# Fitting a nanobody to a clostridial DUF4351 protein

The starting design is a 115-residue nanobody that sits against a largely helical surface of its target, a DUF4351 domain-containing protein from Clostridium. The target sequence may represent just one domain.

Target: MTDLGKSLIQEGIEKGKAEGIEEGKAELLIKQLMKKFKKVPNEYKEKIKTLPKETIELIAIDIFELNSVEELERYF

Starting nanobody: EVQLVESGGGLVQTGDSLRLSCAASGSISGAKVMAWFRQAPGKQRELVARVLDDDSTAYADFAKVRFTISRDTAKQTVYLQMSSLRPEDTAVYYCAVVIRYELYWGQGTQVTVSS

Modelled complex:
């Protein structure tokens, strides 16, 4: 994780502090997926941003076991 | 519509085992992710475990050794087998399913573990 990556995570947390925690979690998940798969279609990024925080947690709990971004279709 | 009914909760002692069940009624065909969450008094709801339509599972760190999630597709039921229960496992346990960007929740079943 780069210093810029850490700074971006911190900004996400601050922006979402009150009731926006879901937005910060979604942004973190998207960055993790992009690191793993190098490309994440914009369609999937938009869908992730609409998910409840608990669904984002369901995706995140085992992200290293995902074999492709298409496996995310289970959550939509 | 979709209804989830949890059962199997109760008062048990430290070290006991307990099996929770979550039966779905209505249309959950196409639901590909089912999960258990729990909420202890004064705490946020937290993920315990989830199971996918290919039967792959994942667990929160506190649950990896002591809990097993499974499902019976024919009965539209998901289970949580809990062993070596501890007082800190005291919570309301909720079943959840993912359908079309939404999480659907059961009413919850209380698990209380006395020392």
């Amino acid at each position: 994780m780069t210093d810029l990556g850490k700074s971006l995570i911190q900004e996400g947390i601050e922006k979402g502090k009150a009731e926006g925690i879901e937005e910060g979690k979604a942004e973190l998940l998207i960055k993790q997926l992009m690191k793993k798969f190098k490309k994440v279609p914009n369609e999937y990024k938009e869908k992730i941003k609409t998910l409840p925080k608990e669904t984002i947690e369901l995706i995140a709990i085992d992200i290293f076991e995902l074999n492709s971004v298409e496996e995310l279709e289970r959550y939509f | 519509e979709v209804q989830l009914v949890e059962s199997g909760g109760g008062l048990v002692q430290t070290g006991d085992s307990l099996r929770l069940s979550c039966a779905a009624s209505g249309s959950i065909s196409g639901a590909k992710v089912m999960a258990w969450f729990r909420q202890a008094p004064g705490k946020q709801r937290e993920l315990v475990a989830r199971v996918l339509d290919d039967d792959s599972t994942a667990y929160a760190d506190f649950a990896k050794v002591r809990f097993t999630i499974s499902r019976d597709t024919a009965k539209q039921t998901v289970y949580l087998q809990m062993s070596s229960l501890r007082p800190e496992d005291t919570a309301v346990y909720y079943c959840a399913v993912v359908i079309r960007y939404e999480l659907y929740w059961g009413q919850g079943t209380q698990v209380t573990v006395s020392s």

Numbering runs sequentially along each chain, without an antibody scheme. Every structure and binding outcome here is computed, and none is measured.

The nanobody's CDR1 and CDR2 loops gather around target Arg74, while CDR2 also reaches target Asp62. Framework residues lie against the helix carrying target Glu54, Leu58 and Ile61, and CDR3 extends to target Lys47, Leu51, Tyr75 and Phe76. Each variant is compared with the parent sequence, the best design up to that point.

## 1. Val98Pro

Q: What does proline do at this CDR3 position?

A: Val98Pro is predicted to bind better and becomes the parent sequence. Valine rests on target Tyr75, whereas proline meets target Leu58. The nanobody's Ala35 also gains contact with that leucine, and its Arg100 forms a backbone-to-backbone hydrogen bond with target Phe76. Proline restricts backbone motion, so it may hold the loop in a useful shape.

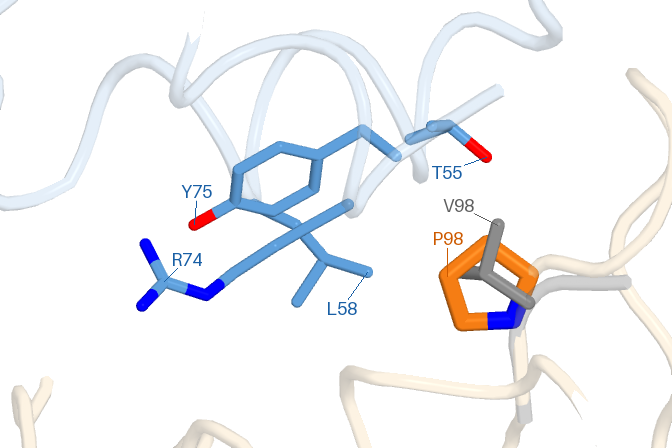
Val98Pro beside target Leu58, Arg74 and Tyr75, with the old side chain gray, the new one orange and target residues blue. Only one of the repeated predictions is pictured each time, with dashes for its possible hydrogen bonds; the description keeps to bonds found in a majority of the models.

## 2. Tyr101Leu

Q: How does leucine compare with tyrosine further along CDR3?

A: Tyr101Leu is predicted to boost binding and joins Pro98 in the parent sequence. Leucine keeps tyrosine's contacts with target Lys47 and Phe76 and adds target Leu51, while the nanobody's Leu103 picks up target Pro52. A smaller nonpolar side chain may settle more easily into this greasy patch.

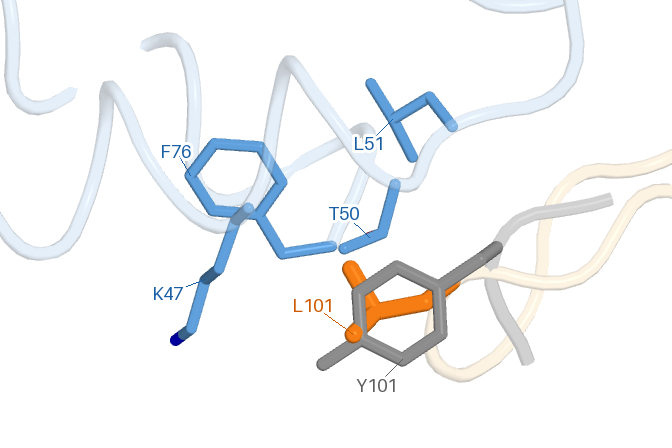
Tyr101Leu with target Lys47, Leu51 and Phe76.

## 3. Pro98Ser

Q: What happens with serine at CDR3 position 98?

A: Pro98Ser is predicted to bind far worse. The variant has no reliable placement, so its contacts cannot be read. Serine is polar and more flexible, and probably replaces neither proline's rigidity nor its nonpolar contact with target Leu58.

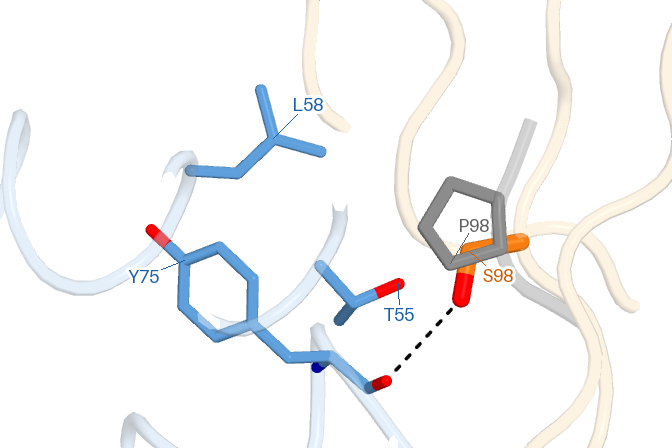
Pro98Ser with target Thr55, Leu58 and Tyr75.

## 4. Pro98Trp and Leu101Asn

Q: How do tryptophan and asparagine fare together in CDR3?

A: Pro98Trp with Leu101Asn is predicted to destabilize the complex severely. No convincing arrangement emerges. Tryptophan may crowd the place where proline meets target Leu58, and polar asparagine may suit target Leu51 and Phe76 poorly. Either swap could be responsible.

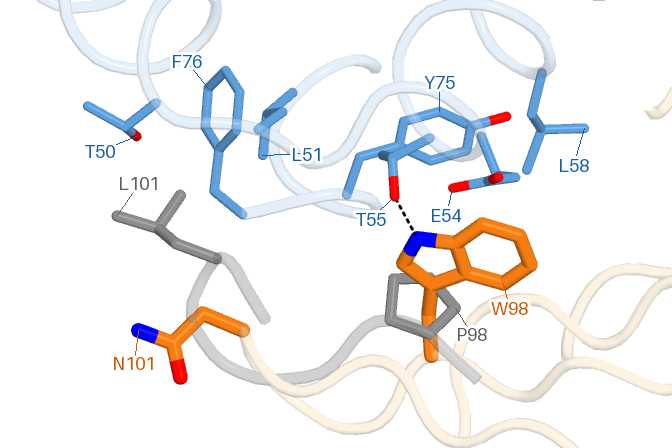
Pro98Trp and Leu101Asn with target Leu51, Leu58, Tyr75 and Phe76.

## 5. Thr57Ile and Leu101Trp

Q: What comes of isoleucine in CDR2 plus tryptophan in CDR3?

A: Thr57Ile with Leu101Trp is predicted to diminish binding sharply. Isoleucine loses threonine's faint touch on target Asp62. Tryptophan keeps target Lys47 and Phe76 but misses Leu51. The nanobody's Ala35 and Pro98 also leave target Leu58, and its Ala58 leaves target Ile61. The bulky ring may pry the surfaces apart, though neither swap is tested alone.

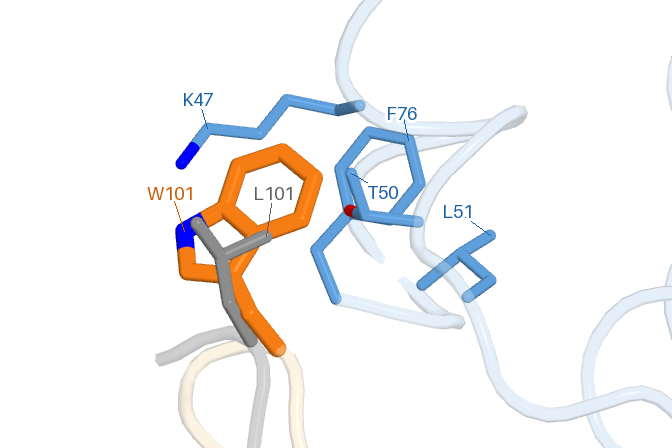
Leu101Trp with target Lys47, Leu51 and Phe76.

## 6. Asp53Trp

Q: What if an aromatic ring replaces this CDR2 acid?

A: Asp53Trp is predicted to bind much worse. Aspartate forms a salt bridge with target Arg74, while tryptophan finds no lasting partner. The nanobody's Asp54 loses its own bridge to that arginine, and its Ala58 slips off target Ile61. Removing the negative charge probably unsettles this side of the interface.

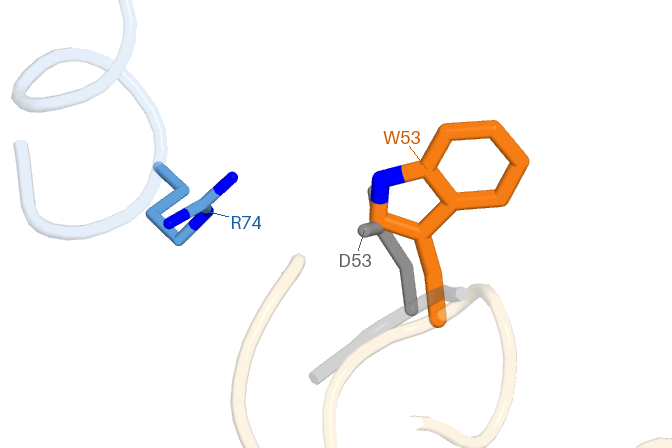
Asp53Trp with target Arg74.

## 7. Glu102Arg

Q: Does reversing a charge in CDR3 matter?

A: Glu102Arg leaves predicted binding about the same, so the parent sequence stays. Neither side chain holds a steady contact with the target, which likely explains the tolerance. The nanobody's Leu103 loses target Pro52 at no evident cost.

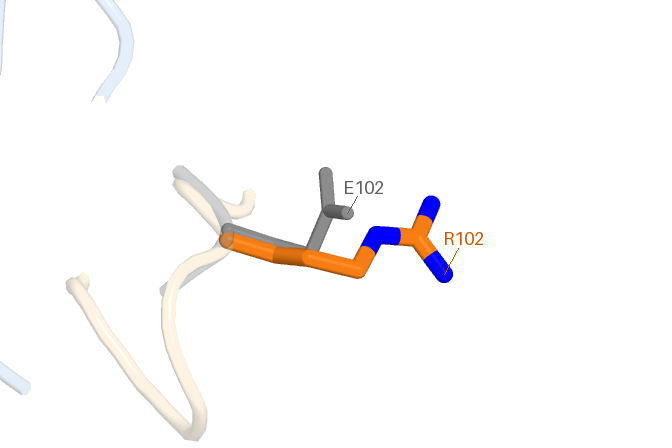
Glu102Arg, with no target residue near enough to be drawn.

## 8. Lys32His

Q: How does histidine compare with lysine in CDR1?

A: Lys32His is predicted to bind about as well and is not carried forward. Both side chains lie against target Arg74. Histidine is mostly neutral, so lysine's positive charge appears unnecessary here.

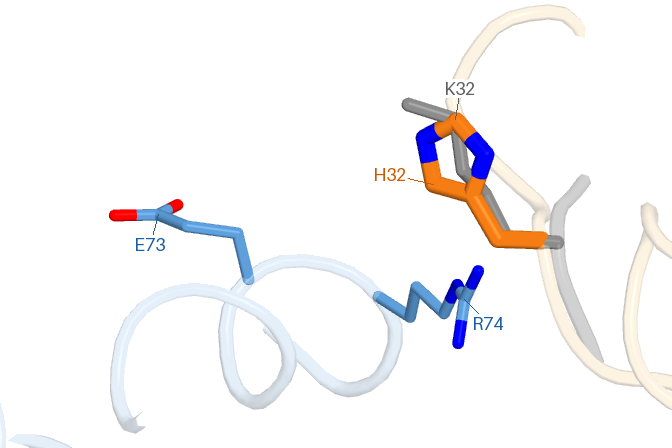
Lys32His with target Glu73 and Arg74.

## 9. Ala58Lys

Q: What does a long, basic side chain do here in CDR2?

A: Ala58Lys makes little difference to predicted binding and is not kept. Alanine rests against target Ile61 and Asp62. Lysine hydrogen-bonds to the backbone of that isoleucine and forms salt bridges with target Asp62 and Glu65. However, the nanobody's Phe37 and Pro98 lose target Leu58, and its Asp54 loses target Arg74. The gains and losses may cancel.

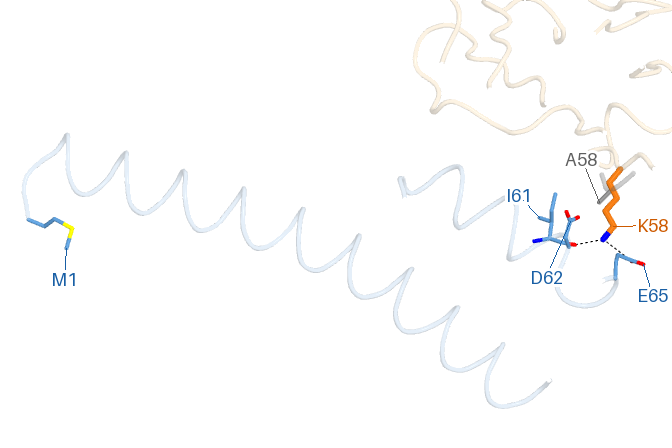
Ala58Lys with target Ile61, Asp62 and Glu65.

## 10. Lys32Glu and Leu52Glu

Q: What follows from placing glutamates in both CDR1 and CDR2?

A: Lys32Glu with Leu52Glu is predicted to destabilize the complex greatly. Glu32 still lies against target Arg74, and Glu52 turns leucine's packing on that arginine into a salt bridge. But the nanobody shifts, its Asp53 and Asp54 lose their bridges, and its Arg100 loses the backbone bond to target Phe76. The crowded acids may be competing for the same partner.

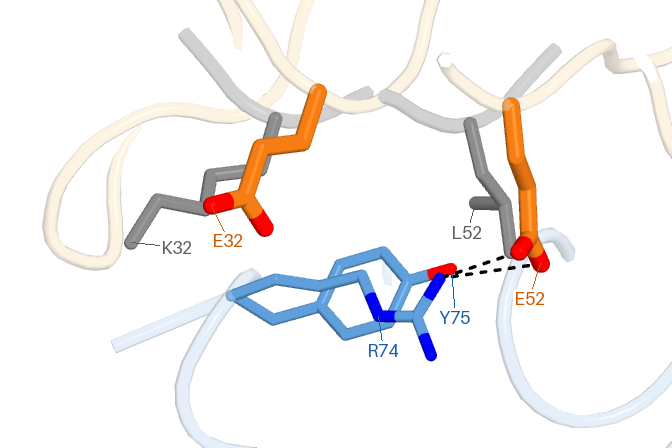
Lys32Glu and Leu52Glu with target Arg74 and Tyr75.

## 11. Val33Pro

Q: What does proline do in CDR1?

A: Val33Pro is predicted to bind far worse. Valine nestles against target Arg74 and Tyr75, but the proline variant cannot be placed with confidence. Proline lacks a backbone amide hydrogen and may distort the local structure that presents this side chain.

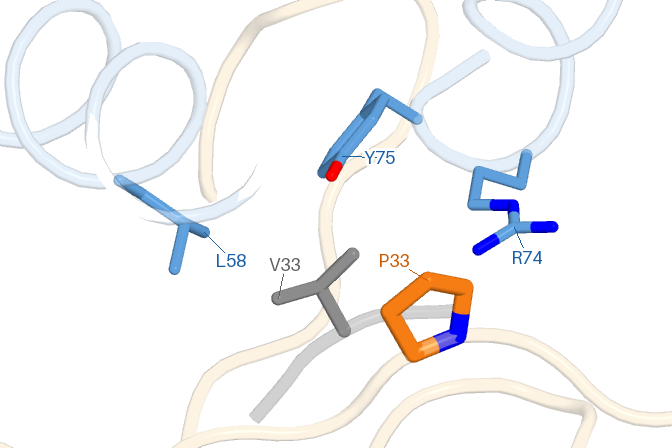
Val33Pro with target Leu58, Arg74 and Tyr75.

## 12. Arg50Trp and Pro98Ile

Q: How do tryptophan in CDR2 and isoleucine in CDR3 work together?

A: Arg50Trp with Pro98Ile is predicted to diminish binding drastically. The model offers no dependable pose. Both original residues touch target Leu58, and the arginine also forms a salt bridge with target Asp62. Losing that charge, losing proline's constraint or adding bulk could each contribute.

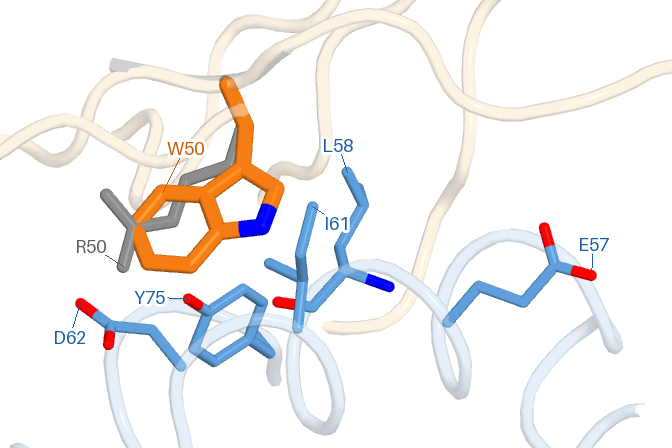
Arg50Trp, with the variant laid onto the earlier design's pose, beside target Leu58, Ile61, Asp62 and Tyr75.

## 13. Leu52Glu

Q: What does this CDR2 glutamate do alone?

A: Leu52Glu by itself is predicted to bind much worse. Glutamate retains leucine's packing on target Arg74, adds a salt bridge to it and hydrogen-bonds to target Tyr75. Meanwhile, the nanobody's Arg50 loses its bridge to target Asp62. Taking a charge out of water is costly, and the new bonds may not repay it. This swap could account for much of variant 10's decline.

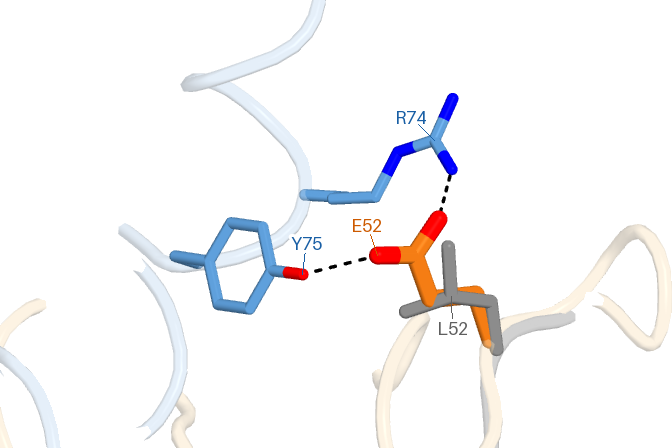
Leu52Glu with target Arg74 and Tyr75.

## 14. Leu103Met

Q: How does methionine fare near the end of CDR3?

A: With Leu103Met, predicted binding is essentially unchanged, and the parent sequence keeps leucine. Both residues touch target Pro52 and Glu54, and methionine also reaches target Thr55 and Leu58. The cost of ordering its flexible chain may offset the wider contact.

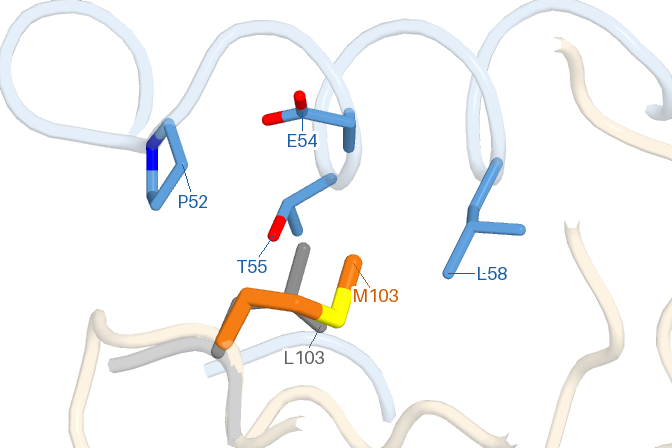
Leu103Met with target Pro52, Glu54, Thr55 and Leu58.

## 15. Tyr59Val

Q: What happens when this CDR2 tyrosine shrinks to valine?

A: Tyr59Val is predicted to bind worse. Tyrosine only grazes target Ile61, and valine makes no stable contact. The nanobody's Ala58 also loses target Ile61, and its Pro98 loses target Leu58, suggesting that tyrosine supports the binding surface indirectly.

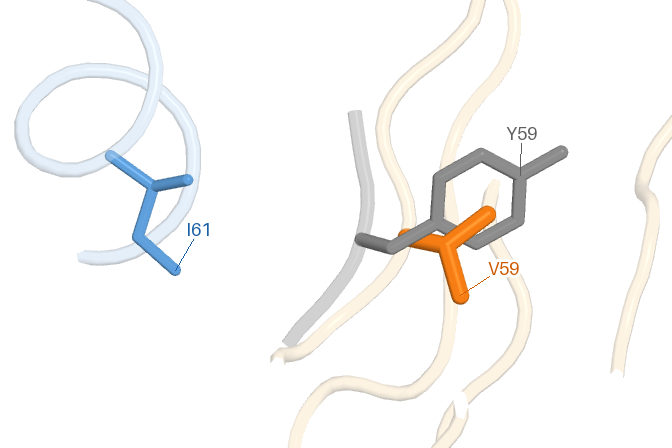
Tyr59Val with target Ile61.

## 16. Lys32Tyr

Q: How does tyrosine compare with lysine in CDR1?

A: Lys32Tyr is predicted to destabilize the complex substantially. Tyrosine keeps lysine's contact with target Arg74, hydrogen-bonds to it and reaches target Tyr75. Yet the nanobody's Val33, Leu52 and Asp53 all lose their hold on that arginine. Since histidine is tolerated, the larger ring may be displacing its neighbors.

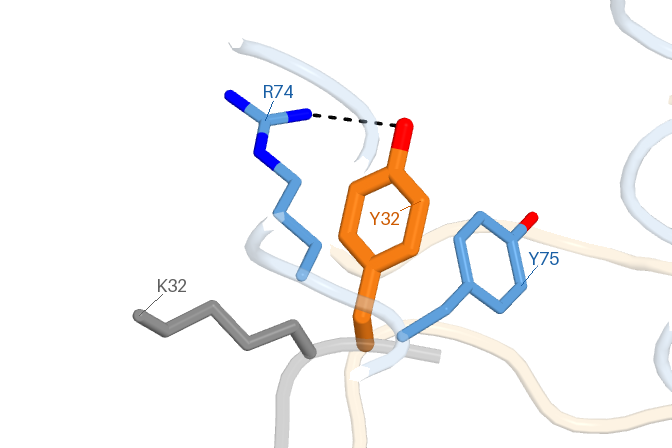
Lys32Tyr with target Arg74 and Tyr75.

## 17. Asp54Ser

Q: What if serine replaces this CDR2 aspartate?

A: Asp54Ser is predicted to diminish binding. Serine has no steady target contact in place of aspartate's salt bridge to target Arg74, and the nanobody's Asp53 loses its bridge too. A new backbone hydrogen bond between its Leu101 and target Phe76 apparently cannot compensate. The aspartates seem to support each other.

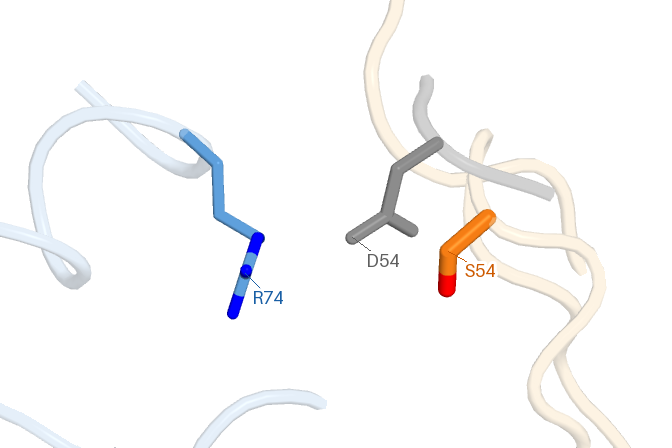
Asp54Ser with target Arg74.

## 18. Pro98Val

Q: What does returning to the original CDR3 valine do?

A: Pro98Val is predicted to bind far worse. Proline's fit against target Leu58 gives way to an uncertain placement. The starting design accommodates valine alongside Tyr101, so proline may matter even more once Leu101 is present.

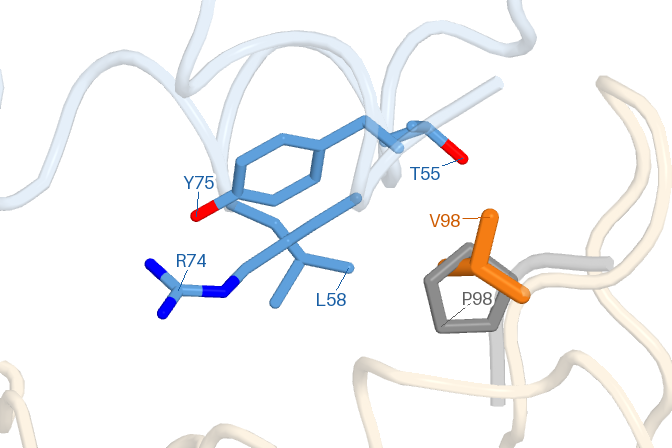
Pro98Val with target Leu58, Arg74 and Tyr75.

## 19. Arg50Lys and Ile99Leu

Q: What do conservative swaps in CDR2 and CDR3 do together?

A: Arg50Lys with Ile99Leu is predicted to stabilize the complex, and both enter the parent sequence. Lysine keeps arginine's packing on target Leu58 and its salt bridge to Asp62. It adds contact with target Ile61 and hydrogen bonds to target Tyr75 and the Leu58 backbone. Leu99, like isoleucine, only brushes target Phe76. The nanobody's Ala58 loses target Ile61, and its Leu101 loses target Leu51. The contacts point toward lysine, but no variant separates the swaps.

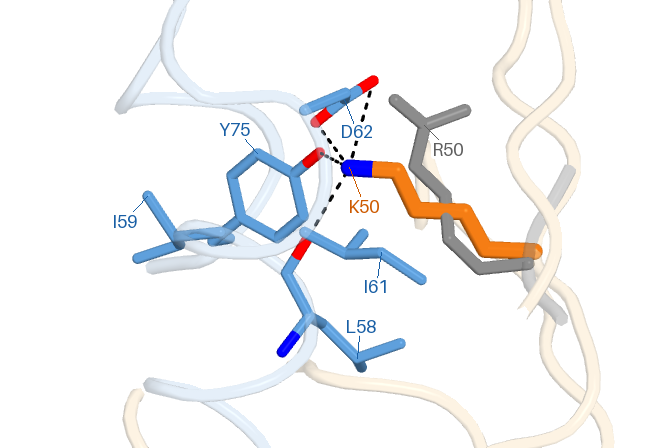
Arg50Lys with target Leu58, Ile61, Asp62 and Tyr75.

## The resulting design

Variant 19 is the best overall, carrying Arg50Lys, Val98Pro, Ile99Leu and Tyr101Leu. It is predicted to bind far better than the starting design, with a confidently modelled interface.

Final nanobody: EVQLVESGGGLVQTGDSLRLSCAASGSISGAKVMAWFRQAPGKQRELVAKVLDDDSTAYADFAKVRFTISRDTAKQTVYLQMSSLRPEDTAVYYCAVPLRLELYWGQGTQVTVSS

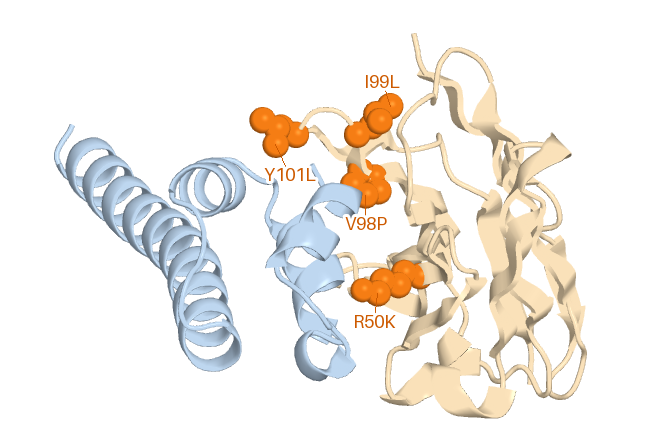
The whole final complex, with the target pale blue, the nanobody pale orange and side chains that differ from the start as orange spheres.

## What this target wants from a binder

The predictions favor nonpolar cover over target Leu58 and its helix, supplied by the nanobody's Ala35, Phe37, Leu47 and Pro98, with Leu103 and Trp105 against target Glu54. Proline is preferred at CDR3 position 98, where every replacement tried fares much worse. Leucine suits position 101, against target Lys47 and Phe76, while the nanobody's Arg100 bonds to the Phe76 backbone through its own.

Charge is favored in specific places. Target Asp62 pairs with a basic residue at nanobody position 50, lysine in the best design. Target Arg74 is best served by the nanobody's Asp53 and Asp54, with nonpolar Val33 and Leu52 alongside and lysine or histidine at 32. Tyr59 appears worth keeping as support, while position 102 tolerates either charge and 103 accepts methionine.

The predictions argue against glutamate at nanobody position 52, tyrosine at 32, proline at 33 and removing either CDR2 aspartate at 53 or 54. New bonds are a poor guide on their own, because here they often come at the expense of existing contacts.